# Nanobody mutants against a Geodermatophilus STAS domain-containing protein

Target sequence: MSQGTADTTTSGDPWTGADTRPQAPSFTATLDQVHGVVRTRGHLDALAADLLSGSIVALQRQGHRELTVQLRPLATIDADARRLLTDLAGRLAVDGVRLTFE

Starting nanobody, numbered sequentially along the chain: EVQLVESGGGLVQPGGSLRLSCAASGFDFDLFAMYWVRQAPGKGLEWVATILAFTGKTYYVDSVKGRFTISRDNAKKSLYLQMNSLRAEDTAVYYCARTSLLFYIDPDPRPAFAYRGQGTLVTVSS

Predicted structure:
């Protein structure tokens, strides 16, 4: 696997090239659909929070009224990601669904 | 079963415009971030644009900023790419893509693509 992107670029395009860059996961999520739990690990940026919101709403649509997101051990969370998830919790509470972060 | 079907590609002259469409079925479209990616002849897959599901925030590769606009219509379960001021280097097969709910991600969104359609060919040529 080579990191050849720097030697071919004369512009400021940071997204050029193929899947040649080494990839390490920065965020993972798994769903426990029986208990209404989402278990996460890693850094929670805006993209991750949006994807996590989809998982949470999917569990709500399955009928869960108590939902838990496990962020332990402590994940790093961007400010806009925290705001997105806080807003979601508020909207769910209006609908009688309790969302808890652990 | 998740299905993504792209359309709207074709032959266009430099400076021209095209609008690509992606019809989605088999999943709750409104819950997923959606992506356009492309593959130029003889090259690997390149991320083009993202639209988030809940905030609606959009992201673009630098080479298309100001020329391309990603949008979605959740009621029609459809994703769009308006491409203006087309250039020869935009020639590629364009794919609509969706993430998995069970995923690993990093700052590069390409590993998040679990599903994509068959693609639609865009050729920009005099």

Every structure and binding outcome here comes from prediction, not measurement.

## F113L

Scoring places F113L about level in predicted binding with the starting design, which serves as the template. Neither phenylalanine nor leucine at this CDR3 position holds a lasting contact with the target. The pose shifts, but the mutation is not kept.

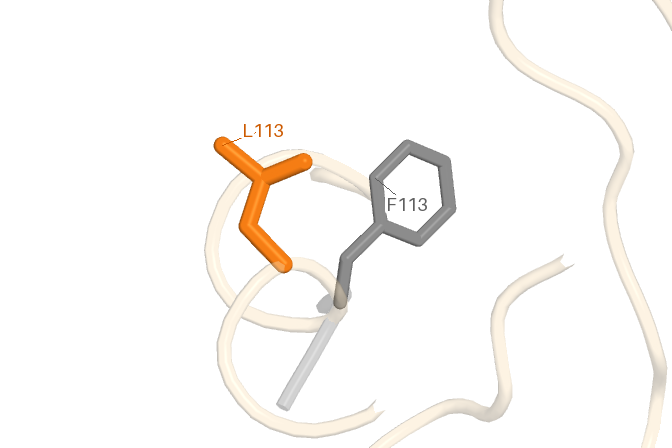
F113L, with the old side chain gray and the new one orange; target residues, blue in other close-ups, are too distant to appear. The close-ups each come from a single predicted structure, whose polar contacts are dashed; the text counts only contacts that most of the models share.

## A53T and D106G

The model suggests that A53T with D106G leaves affinity far lower. In the template, the backbone of CDR2 Ala53 hydrogen-bonds to target Asp50, while CDR3 Asp106 only grazes target Ser26. The mutant has no reliable pose, and neither mutation can be blamed alone.

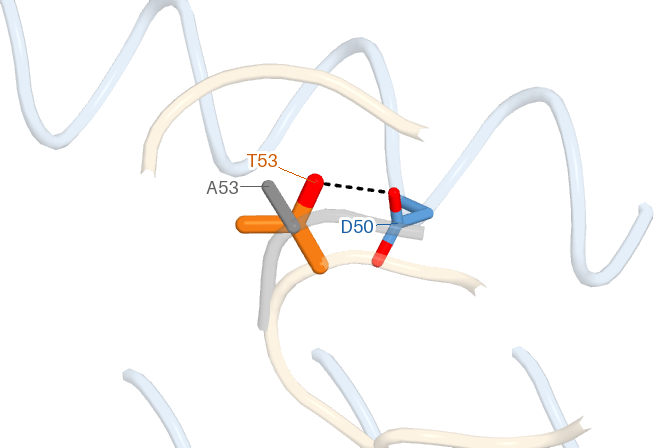
A53T beside target Asp50.

## T55H

With T55H, the binder is predicted to roughly retain its affinity. CDR2 Thr55 rests against target Leu84 and hydrogen-bonds through its backbone to target Asp50. His55 keeps only the packing, in a shifted pose, so that bond may be dispensable. The template keeps threonine.

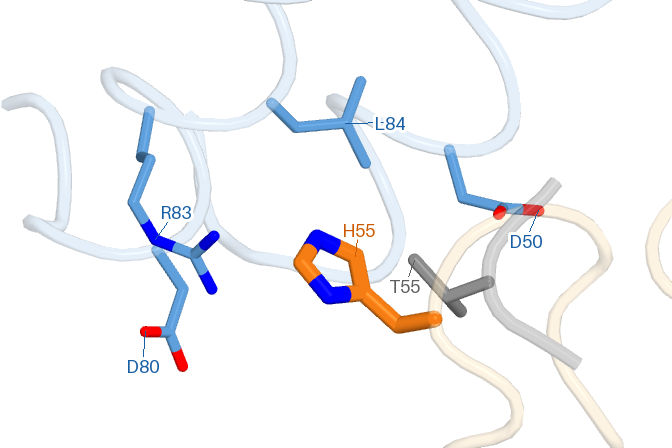
T55H with target Asp50, Asp80, Arg83 and Leu84.

## L52R

The predicted interface for L52R is far worse than the template's. CDR2 Leu52 lies against Leu47 and Asp50 on a target helix, and the mutant cannot be placed with confidence. Although arginine could pair with an aspartate, its length and charge probably disrupt this packing.

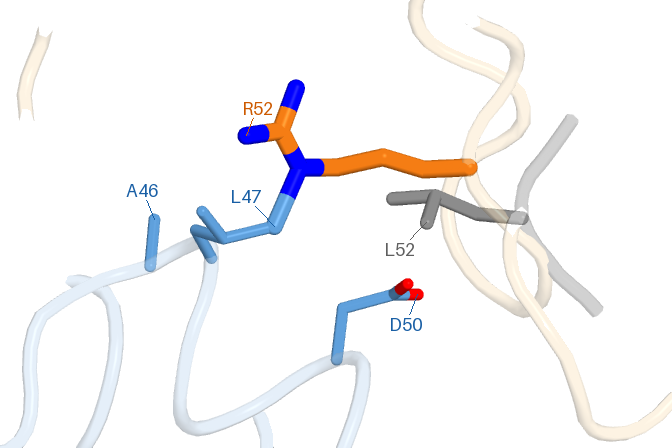
L52R with target Ala46, Leu47 and Asp50.

## L31K

Scoring puts L31K below the template in predicted binding. CDR1 Leu31 covers target Val57, Ala58 and Arg61, whereas lysine yields no dependable pose. A positive charge plausibly suits neither the nonpolar patch nor the neighboring arginine.

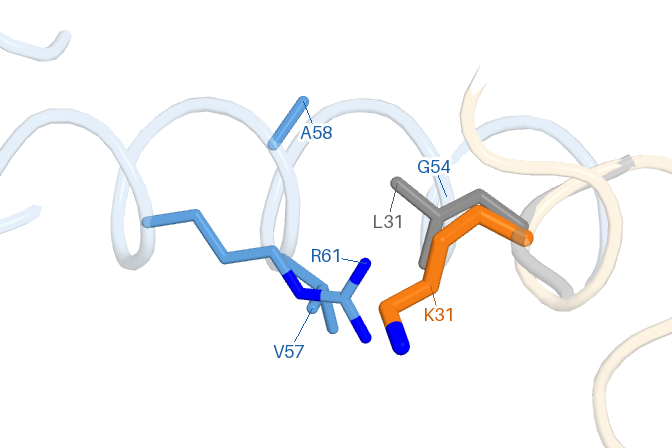
L31K overlaid on the template's pose, with target Val57, Ala58 and Arg61.

## F54L

The model suggests that F54L leaves affinity far lower than before. CDR2 Phe54 spreads over target Asp50, Ser53, Gly54 and Val57, and its backbone bonds to that aspartate. The mutant's placement is uncertain. The target glycine likely leaves a flat stretch of helix that a ring covers better than leucine does.

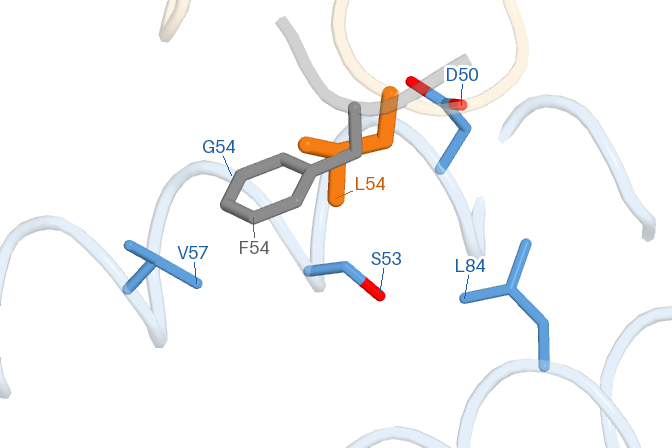
F54L with target Asp50, Ser53, Gly54 and Val57.

## A53Y and F54H

With A53Y and F54H, the binder loses much of its modeled affinity. Both original residues make backbone bonds to target Asp50, and no trustworthy pose remains. Crowding by tyrosine or the smaller, more polar histidine ring could be responsible.

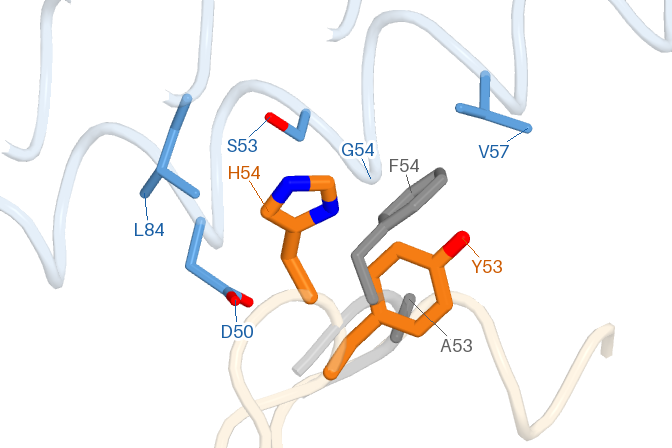
A53Y and F54H with target Asp50, Ser53, Gly54 and Val57.

## F54I

The computed interface for F54I is far poorer than the template's. Like leucine, isoleucine gives no reliable pose where phenylalanine covers the target helix. Hydrophobicity alone seems insufficient without the ring's breadth.

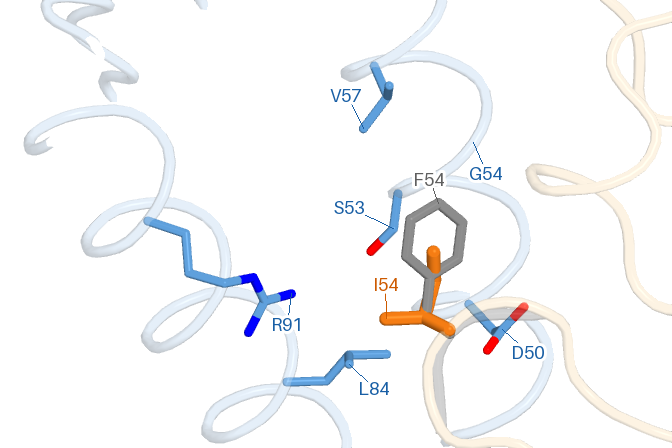
F54I overlaid on the template's pose, with target Asp50, Ser53, Gly54 and Val57.

## D28G and L101K

Scoring ranks D28G with L101K below the template in predicted binding. CDR1 Asp28 forms a salt bridge with target Arg61, and CDR3 Leu101 brushes target Leu31 and Ser55. The pose moves and neither replacement holds a contact. Losing the charge pair is a plausible cost, though lysine may contribute.

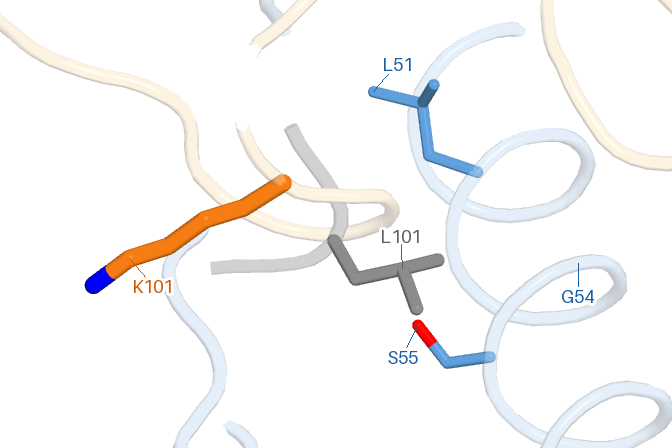
L101K with target Leu51, Gly54 and Ser55.

## A53W

The model suggests that A53W sharply lowers affinity. Ala53 brings the binder's backbone within bonding distance of target Asp50, while tryptophan leaves the pose unresolved. There is probably too little room for a bulky side chain so close to the helix.

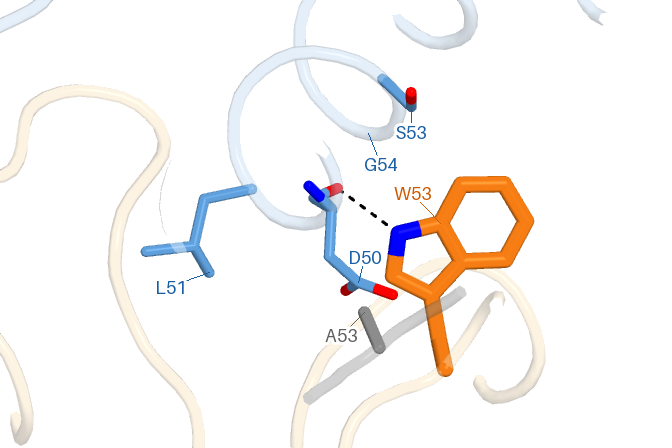
A53W with target Asp50, Leu51, Ser53 and Gly54.

## L52N and A53R

With L52N and A53R, the binder suffers a large predicted loss of affinity. The original pair engages target Leu47 and Asp50, but the mutant has no convincing placement. Lost nonpolar packing and added bulk both fit the earlier results at these positions, though their effects are not separated.

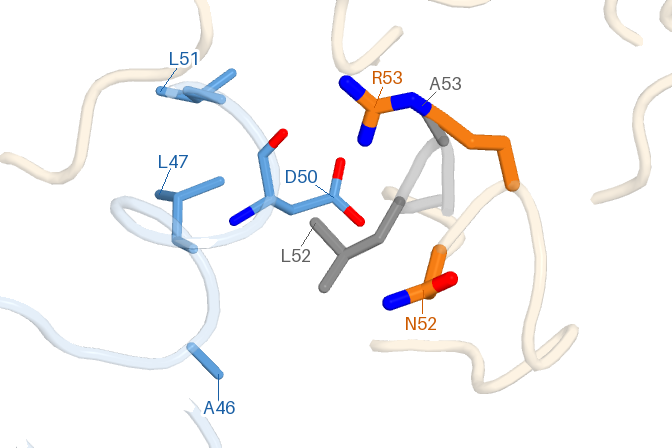
L52N and A53R overlaid on the template's pose, with target Ala46, Leu47, Asp50 and Leu51.

## R110G and P111G

The predicted interface for R110G with P111G is about equal to the template's. Neither original CDR3 residue engages the target consistently. In a shifted pose, Gly110 and Gly111 merely skim target Asp13 and Trp15, respectively, so little seems gained or lost. The starting design remains the template.

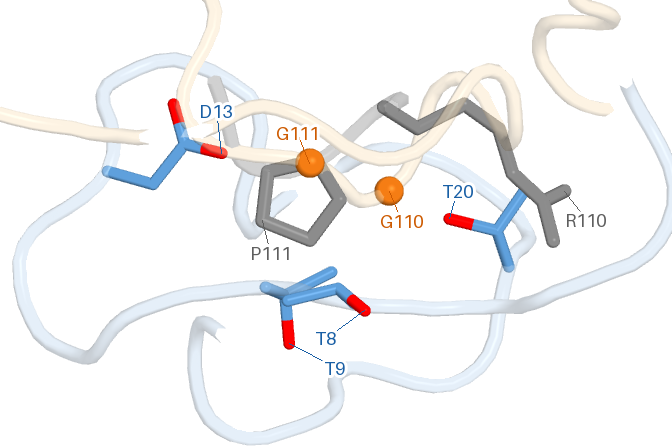
R110G and P111G with target Thr8, Thr9, Asp13 and Thr20.

## Y104E and F113L

Scoring places Y104E with F113L above the template in predicted binding, and both mutations are carried forward. CDR3 Tyr104 leans on target Thr28, whereas Glu104 only grazes target Ala29. As the pose adjusts, binder Leu113 meets target Trp15 and binder Pro107 meets target Phe27. F113L alone makes little difference, which points to Y104E or the combination, although the glutamate's own contacts do not explain the gain.

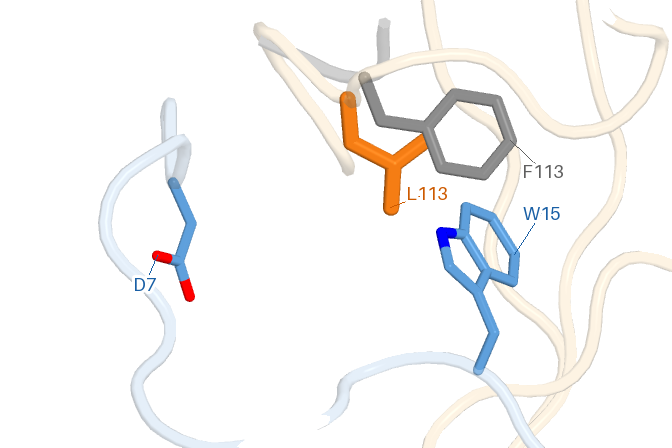
F113L with target Asp7 and Trp15.

## L102S

The model suggests that L102S raises affinity, and this mutant becomes the template. CDR3 Leu102 makes only glancing contact with target Leu31, while Ser102 hydrogen-bonds to that residue's backbone. A small hydroxyl side chain appears to suit this strand better.

In the altered pose, binder Leu101 gains packing against target Leu31 and Ala58, and binder Phe103 against target Phe27. Binder Ile105 gives up its backbone bond and packing with target Ala29, and binder Pro107 leaves target Phe27.

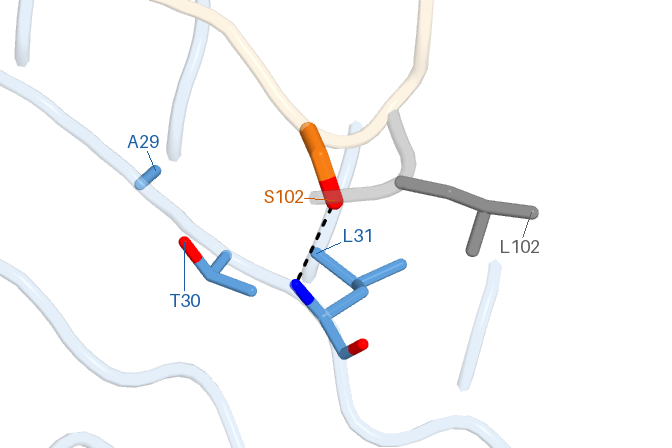
L102S with target Ala29, Thr30 and Leu31.

## F54V and Y59R

With F54V and Y59R, the binder is predicted to lose affinity. Its Val54 keeps the backbone bond and packing with target Asp50 but no longer covers target Ser53, Gly54 or Val57. CDR2 Arg59, like the tyrosine, only brushes target Leu47. The pose shifts, separating binder Asp106 from target Ser26 and binder Pro107 from target Gln23. The missing ring is a likely cause, though Y59R is not tested alone.

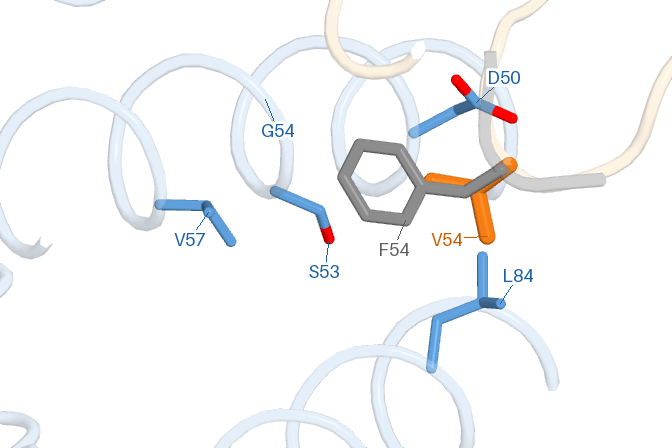
F54V with target Asp50, Ser53, Gly54 and Val57.

## P111I

The predicted interface for P111I is better than the template's, and the mutation is kept. By this stage CDR3 Pro111 rests on target Trp15, yet Ile111 has no stable partner. The pose changes so that binder Ala33 reaches target Leu51, while backbone bonds from binder Gly44 and Leu45 to target Thr16, and from binder Asp106 to target Ser26, disappear. These contacts do not readily explain the gain; removing proline may let the loop settle differently.

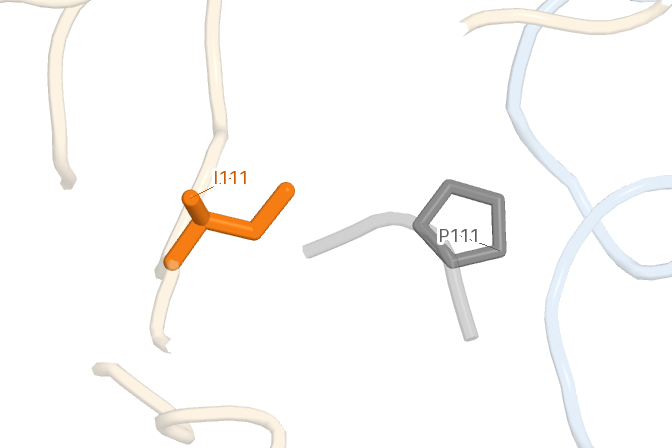
P111I, with no target residue near enough to draw.

## I105V

Scoring leaves I105V roughly level with the template in predicted binding. CDR3 Val105 preserves backbone pairing with target Phe27 and packing against target Phe27, Leu47 and Ala48, which seems sufficient. In the shifted pose it loses isoleucine's bonds to target Ser26, and both it and binder Ala33 lose target Leu51. The template keeps isoleucine.

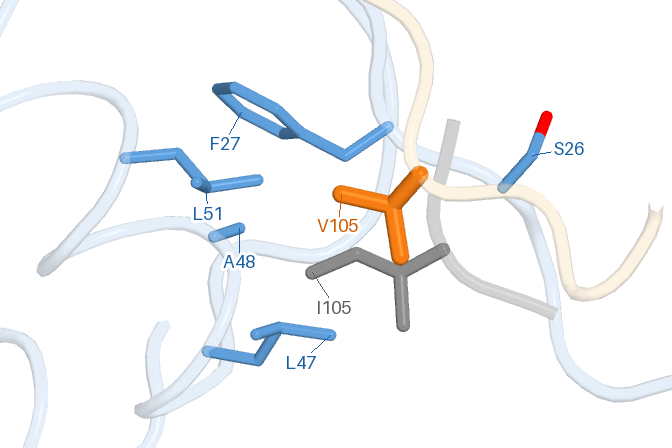
I105V with target Ser26, Phe27, Leu47, Ala48 and Leu51.

## F103I

The model suggests that F103I leaves affinity lower than before. Both CDR3 residues contact target Phe27, Ala29, Leu51 and Leu52 and pair with the backbone of target Ala29. However, the pose moves, binder Ala33 leaves target Leu51, and binder Ser102 loses its bond to target Leu31. The larger ring may fill the space between strand and helix in a way that supports those contacts.

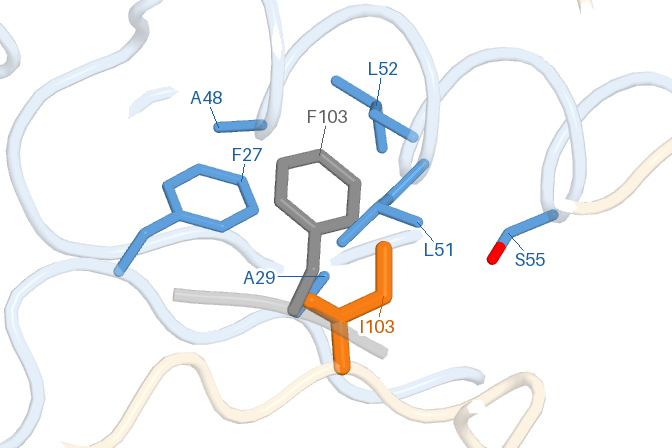
F103I with target Phe27, Ala29, Leu51 and Leu52.

## The final design and what the target favors

The best design carries L102S, Y104E, P111I and F113L. Its predicted binding is far better than the start's, and its interface is modeled with confidence.

Final sequence: EVQLVESGGGLVQPGGSLRLSCAASGFDFDLFAMYWVRQAPGKGLEWVATILAFTGKTYYVDSVKGRFTISRDNAKKSLYLQMNSLRAEDTAVYYCARTSLSFEIDPDPRIALAYRGQGTLVTVSS

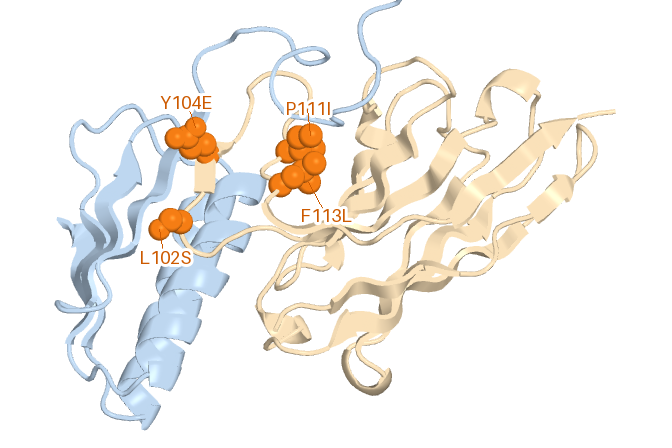
The final complex, with the target pale blue, the binder pale orange and the mutated side chains as orange spheres.

Along the target helix from Leu47 to Arg61, the predictions favor close nonpolar packing: leucine at binder positions 31 and 52, a small residue at 53 and phenylalanine at 54. The CDR2 backbone bonds to target Asp50, while binder Asp28 and Asp30 pair with target Arg61.

Along the target strand from Ser26 to Leu31, they favor a CDR3 with serine at 102 for hydrogen bonding, phenylalanine at 103, and isoleucine or valine at 105. Positions 103 and 105 pair with the strand's backbone while their side chains reach the helix. Binder Glu104, favored together with Leu113, ends up against target Pro25 and Thr28, and binder Ile111 seems to help indirectly. Binder Arg110, replaceable in the starting design, forms a salt bridge with target Asp45 in the final one.

The predictions argue against positive charge at binder positions 31 and 52, bulk at 53, and aliphatic replacements for the rings at 54 and 103.